# Substitutions in a minibinder against a Bacillus ImmA/IrrE metallo-endopeptidase

The target is an ImmA/IrrE family metallo-endopeptidase from Bacillus.

Target sequence, possibly one domain of the protein: MYYLSKLEEEVQNIYKKINILEPSQVDMEVIADRLDIQIRYMPNKCGIFKFGLSKVIILDSLKNKQQHWQDFCHELGHIMKHVGAQFKTPLLLKEMQENQANSFMYHFSVPTFMLNKIQLPPLKRDAVQLLTDLFNVTHPFAEKRLDIYLRKLLSLRTQSSFMKTTTAASLVQMENV

Starting binder sequence: MLTEEQIMDLHIALQHELTTLAARLRKEGNPAVLTVEQMIEDLIELYKEAMGSDEEPEMDFGIKLDN

Computed backbone of the complex, before any changes:
């Protein structure tokens, strides 16, 4: 049985609140609108701006649509997790915030609760291609996200295997996805 | 005459450039970082004056790092 982490539950709760439940419904502009977040495009800039009730994500106008979506998810992670002036933030705290935003980015762009409903192809390259098509992310990004997902599945199957006395061949099959 | 949206966009662009410069100067150990940090504070005050507000604008983060 797949158990959602705290991060995976947070992502699902956000998506449920804005009524986006299937991959075909995932759209950056729709998500931003439903979260009351403005998007601004500026060359060579990426970040967030907050003033009063206004929340703005700045995306680099020189990037492509996949990169915009990935960067939006990263910056949304900052909006959801923390605030504060960047030039005043200690370096170690800044690195922690970036790690949290990156983890959020991978899970928000390709949500676990949607992945759990998808029949993944047996070959990794085909599964990676499916994720790029469904979630509009780049191939390296999709591969990284898939690795994260499959490592958790392998961990859960290894735990279940010890409880159910599964053969070694079954464990090897898990590693080939 | 600049709109509030145009003033916001200008502030975002300027603070981004100054913050990037401050980060580079700090990494280099260059004491000019203190001057750049003062410039950022002055820029924030100008924005508050332009908007007629005592609220602090928060701009930050979260430039995505490629992994």
């Amino acid at each position: 049985m797949y158990y959602l982490s705290k991060l995976e539950e947070e992502v699902q709760n956000i998506y449920k609140k804005i009524n986006i439940l299937e991959p075909s419904q995932v759209d950056m502009e729709v998500i931003a609108d439903r979260l009351d977040i403005q998007i601004r495009y500026m060359p060579n800039k990426c970040g967030i701006f907050k003033f009063g009730l206004s929340k703005v994500i700045i995306l680099d106008s020189l990037k492509n649509k996949q990169q915009h979506w990935q960067d939006f998810c990263h910056e949304l992670g900052h909006i959801m997790k923390h605030v504060g002036a960047q030039f005043k933030t200690p370096l170690l705290l800044k690195e922690m915030q970036e790690n949290q935003a990156n983890s959020f980015m991978y899970h928000f762009s390709v949500p676990t609760f949607m992945l759990n409903k998808i029949q993944l192809p047996p070959l990794k390259r085909d599964a990676v291609q499916l994720l790029t098509d469904l979630f509009n992310v780049t191939h390296p990004f999709a591969e990284k996200r898939l690795d994260i997902y499959l490592r958790k599945l392998l961990s859960l199957r290894t735990q279940s295997s010890f409880m159910k006395t599964t053969t070694a061949a079954s464990l090897v099959q898990m590693e080939n996805v | 005459m600049l709109t509030e949206e145009q003033i916001m966009d200008l502030h975002i662009a300027l603070q981004h450039e100054l913050t990037t410069l401050a980060a580079r100067l700090r990494k280099e150990g260059n004491p000019a970082v203190l001057t750049v940090e003062q410039m950022i504070e002055d820029l924030i005050e100008l924005y508050k004056e332009a908007m007629g507000s005592d609220e602090e604008p928060e701009m930050d983060f979260g430039i995505k790092l490629d992994n």

Every structure and every effect on binding described here is a model's prediction, not a measurement.

## Round 1: I12M and E55F

Binder I12, in the first helix, rests against target M42, F49 and I58. Binder E55, in a loop, touches target F51 and hydrogen bonds to the backbone of G52.

With both substitutions, the model rates the design far less likely to bind, so the start remains the reference, the best design so far. No reliable bound arrangement emerges. Methionine may fit the hydrophobic patch poorly, or losing the glutamate's hydrogen bond may matter, but the effects cannot be separated.

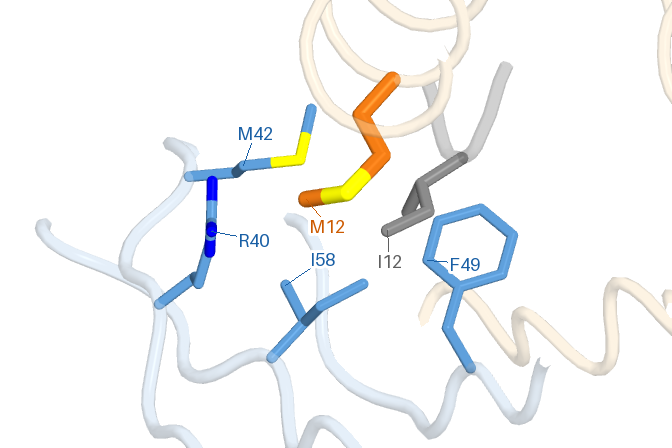
I12M beside target R40, M42, F49 and I58, with the old side chain gray, the new one orange and target residues blue. In every panel, a dashed line is a polar contact in that particular model; the text follows the consensus of the predictions, so the two can differ.

## Round 2: A13L and M51Y

Binder A13, in the first helix, only grazes target K45, while M51 in the second helix leans on target F51.

The pair is predicted to be less likely to bind and is dropped. The model cannot place this variant with confidence, so no contacts show which larger side chain is responsible.

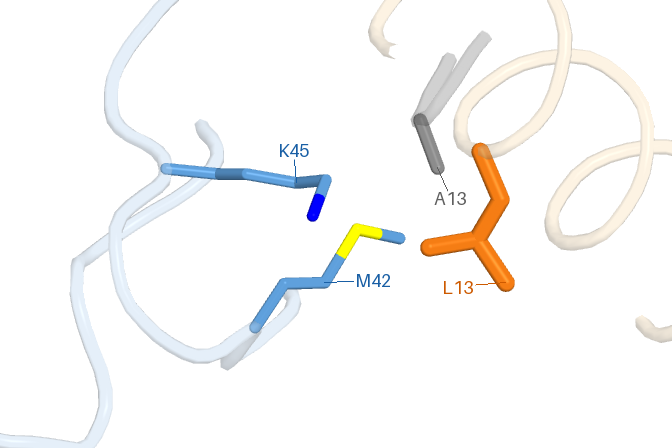
A13L with target M42 and K45.

## Round 3: M59K

M59 sits on the binder's strand and lies against target F49.

Lysine here makes binding far less likely, by the model, and methionine stays. The bound structure is uncertain, but a plausible cause is the cost of pulling a charged group out of water into a hydrophobic contact.

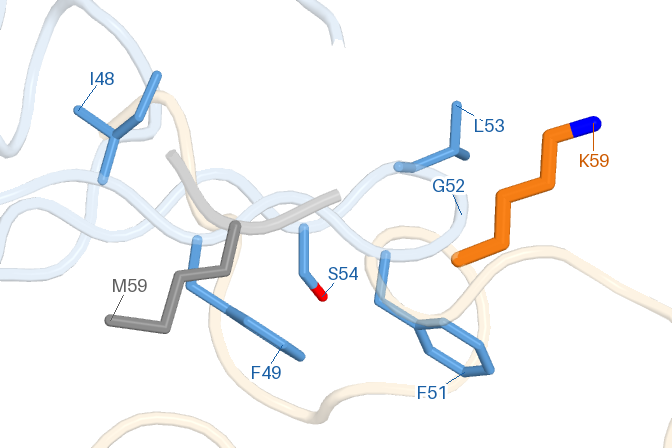
M59K laid onto the reference's pose, near target I48, F49 and F51.

## Round 4: T19F

T19, in the binder's first helix, makes only glancing contact with target Q86.

The model finds this variant far more likely to bind, and it becomes the reference. F19 presses against target Q86 and F87, while binder E37 loses its contact with F87. The ring probably spans a gap that threonine cannot, covering some of the target's aromatic surface.

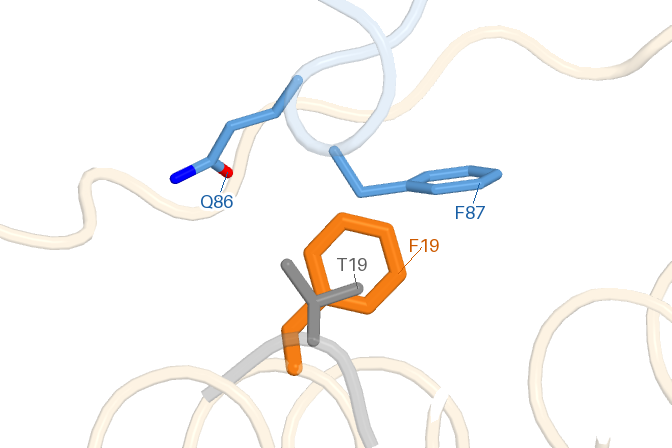
T19F with target Q86 and F87.

## Round 5: F19T and Y47R

Binder F19, which touches target Q86 and F87, returns to threonine. Binder Y47, in the second helix against target F49 and F51, becomes arginine.

The result is far less likely to bind in the prediction, and neither substitution is kept. The model settles on no dependable complex. Undoing round 4 presumably explains some of the loss, and putting a charge where a ring met two target phenylalanines may add to it.

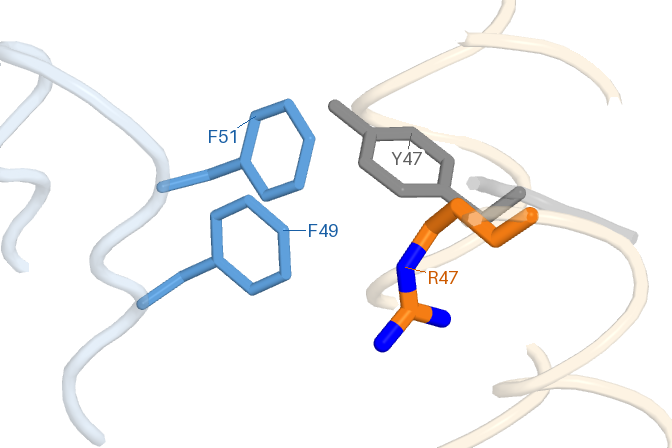
Y47R laid onto the reference's pose, beside target F49 and F51.

## Round 6: H16F

H16, in the binder's first helix, lies against target K45.

By the model, binding is about as likely as before, and the reference keeps histidine. F16 reaches target M42, C46 and I58 as well as K45, while binder E5 loses its close fit against target R40. These changes may offset each other; a broader contact need not make a better design.

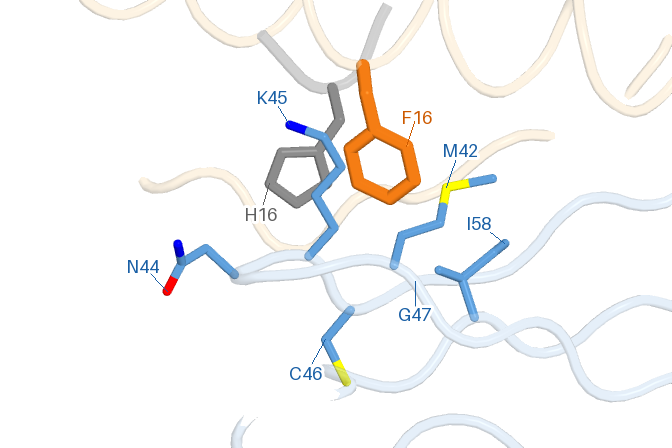
H16F among target M42, K45, C46 and I58.

## Round 7: G62D

G62, in the loop after the binder's strand, just brushes target Q86 and E98.

Aspartate makes the design more likely to bind, according to the model, and is carried forward. D62 sits against target C46 and forms a backbone-to-backbone hydrogen bond with it. Binder R26 and E37 gain contacts with target F87, while binder F19 loses its contact with target Q86 and binder M59 its backbone bond there.

Extending the backbone pairing along the target may be the benefit. It apparently outweighs placing a negative charge near target E75 and E98.

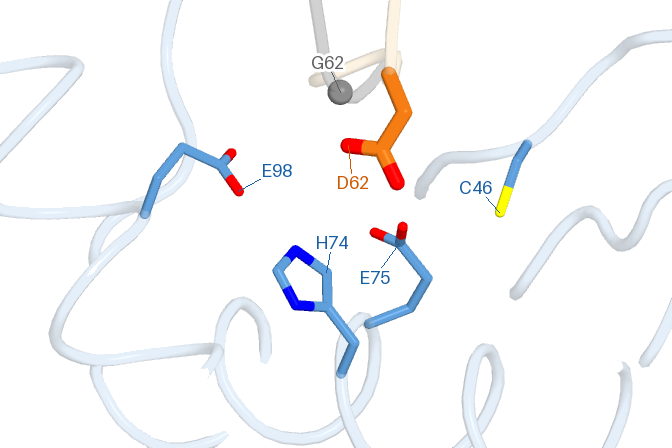
G62D with target C46, H74, E75 and E98.

## Round 8: E17D and D60H

Binder E17, in the first helix, forms a salt bridge with target K45. On the binder's strand, D60 pairs with the backbone of target I48, touches I48 and A85, hydrogen bonds to H78 and sits near the similarly charged E98.

Together the substitutions raise the predicted likelihood of binding, and both join the reference. D17 keeps the salt bridge. H60 keeps the backbone pairing, rests on target I48 and H78, and hydrogen bonds to H78 and E98. Binder H16 gains a bond to the target's C46 backbone and binder F19 regains target Q86, though binder R26 lets go of target F87.

Turning repulsion from E98 into a hydrogen bond is the likeliest explanation, but neither substitution is tested alone.

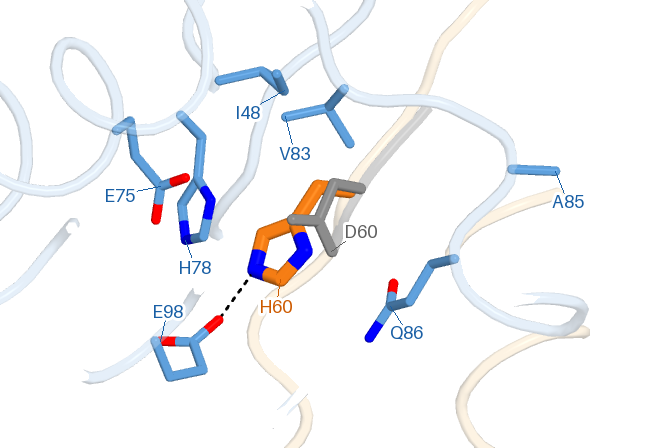
D60H with target I48, H78, A85 and E98.

## Round 9: D17Q and F61H

Binder D17 holds the salt bridge to target K45. F61, on the binder's strand, hydrogen bonds through its backbone to target Q86.

This variant is far less likely to bind, by the model, and is set aside. Q17 hardly reaches K45, while H61 keeps the backbone bond. Binder H16 loses its bond to target C46, and binder E37 its contact with target F87. The missing charge pair may contribute, as may the more polar ring at 61.

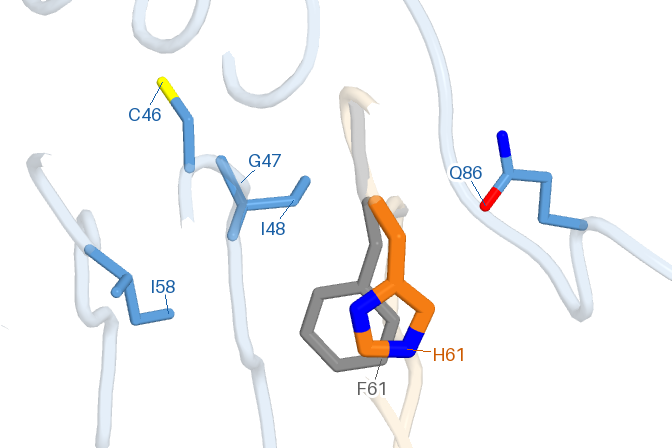
F61H near target C46, G47, I48, I58 and Q86.

## Round 10: M8Y

M8, in the binder's first helix, nestles against target F49 and V56.

The modelled likelihood of binding falls sharply, so M8 stays. Y8 keeps both contacts and adds a hydrogen bond to target S54, and binder D9 now touches target M42. These contacts do not explain the loss. Perhaps a rigid ring fits less comfortably than flexible methionine.

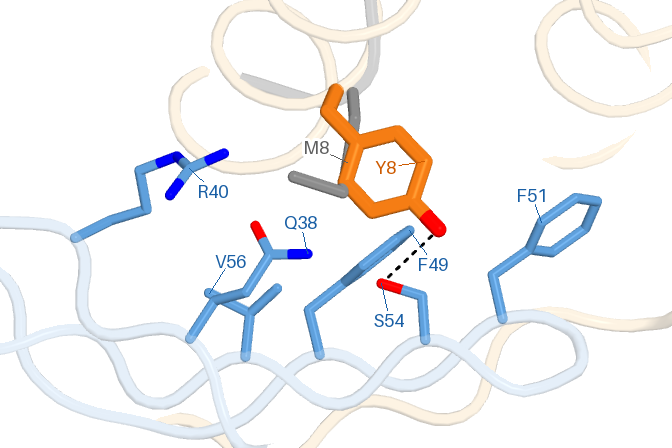
M8Y with target F49, S54 and V56.

## Round 11: M59F

Binder M59, the strand residue against target F49, now becomes phenylalanine.

The model judges binding less likely, and the reference is unchanged. F59 still touches F49, so the contacts offer no clear cause. Taken with the lysine in round 3, this suggests that both shape and nonpolar character matter here.

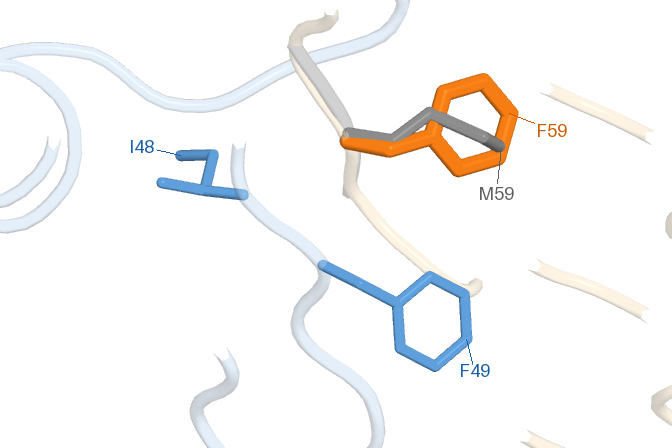
M59F beside target I48 and F49.

## Round 12: H16G

In the current reference, binder H16 touches target K45 and hydrogen bonds to the backbone of target C46.

Removing the side chain leaves the design about equally likely to bind in the model, and the substitution is not adopted. G16 scarcely meets K45, and binder E5 again loses its close fit against target R40. The histidine's contacts seem to contribute little overall.

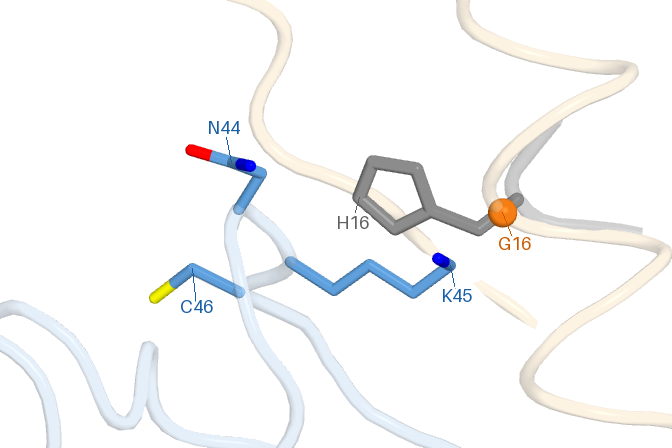
H16G with target N44, K45 and C46.

## Round 13: D17G and E37L

Binder D17 pairs with the charge of target K45, and E37 in the binder's second helix touches target F87.

Binding is predicted to be less likely, and both substitutions are discarded. G17 has no stable target contact, and binder H16 loses its bond to target C46. L37 still meets target F87, which gains binder A22 and A23 as neighbors but loses I40 and E41. The lost salt bridge, glycine's tendency to loosen a helix, or this reshuffling could each be responsible.

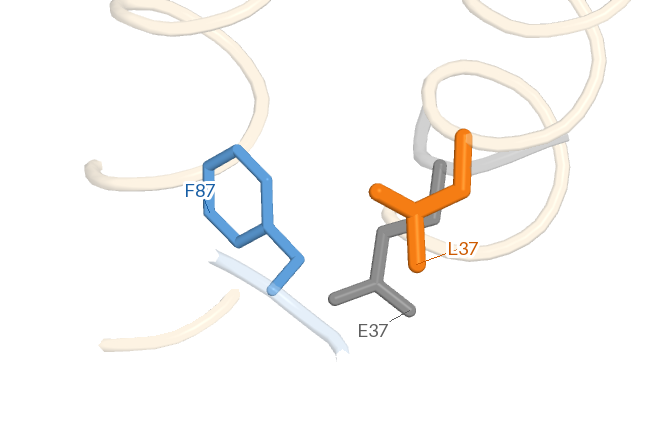
E37L beside target F87.

## Round 14: F19M and H60Y

Binder F19 covers target Q86 and F87. Binder H60 lies against target I48 and H78 and hydrogen bonds to H78 and E98.

By the model, this pair is less likely to bind, so the reference stands. M19 touches Q86 but not F87. Y60 spreads onto target Q86 and E98 and keeps the hydrogen bond to E98, but loses the one to H78. Either loss could matter, as could smaller shifts elsewhere in the interface.

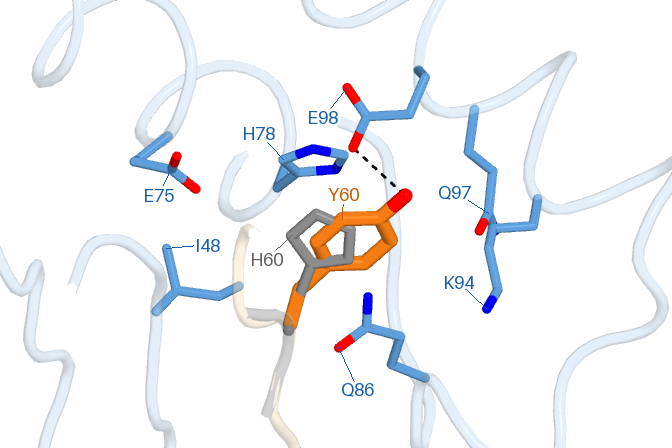
H60Y with target I48, H78, Q86 and E98.

## Round 15: H16Q

Binder H16, with its contact to target K45 and its bond to the target's C46 backbone, becomes glutamine.

The design comes out less likely to bind in the prediction, and histidine remains. Q16 keeps the K45 contact without the hydrogen bond. Glycine also lacks that bond at no evident cost, so the contacts leave this result unexplained.

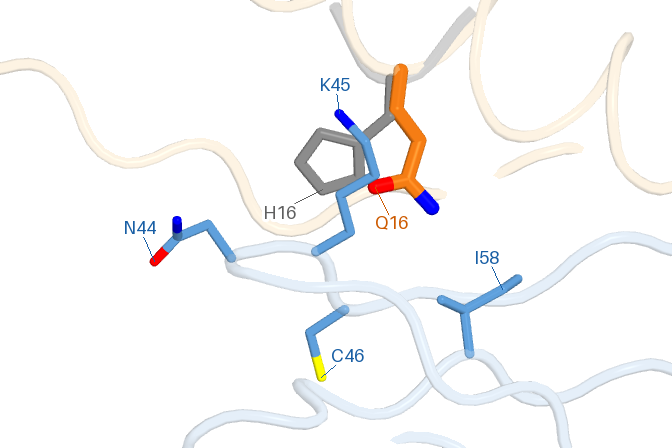
H16Q with target N44, K45, C46 and I58.

## The final design

The best design is the reference from round 8, carrying E17D, T19F, D60H and G62D. The model is confident in its interface and rates it far more likely to bind than the start.

Final sequence: MLTEEQIMDLHIALQHDLFTLAARLRKEGNPAVLTVEQMIEDLIELYKEAMGSDEEPEMHFDIKLDN

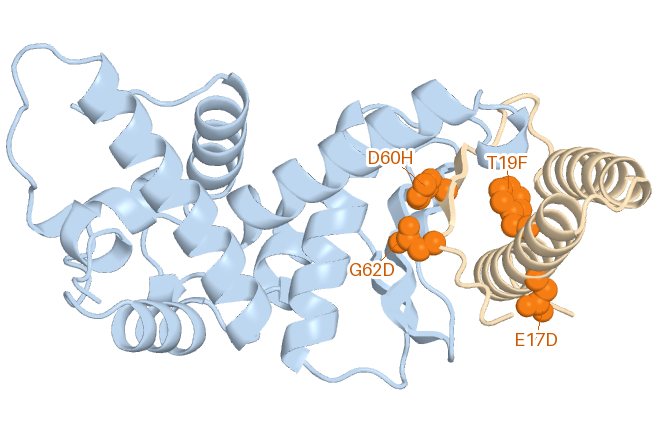
The final complex, with the target pale blue, the binder pale orange and side chains that differ from the start as orange spheres.

## What this target wants from a binder

The predictions favor a largely nonpolar cover over target F49, F51 and their neighbors, supplied by binder M8, I12, Y47, M51, P57 and M59. Methionine is preferred to tyrosine at 8, and to lysine or phenylalanine at 59. A second patch, around target F87, favors phenylalanine at binder position 19, the largest predicted gain from a single substitution.

They also favor backbone pairing from binder E58, H60 and D62 to target K50, I48 and C46. Aspartate beats glycine at 62, and histidine at 60 appears to suit target H78 and E98. Acidic binder residues at 5, 9, 17, 41 and 58 meet target R40, K45, K88 and K50. Binder position 16 tolerates phenylalanine or glycine, though glutamine fares worse.

The clearest things to avoid, by the model, are lysine at 59 and aromatic replacements for M8 or M59. Removing the acid at 17, putting a charge at 47 and replacing I12 or F61 also look unfavorable, though that evidence comes only from paired substitutions.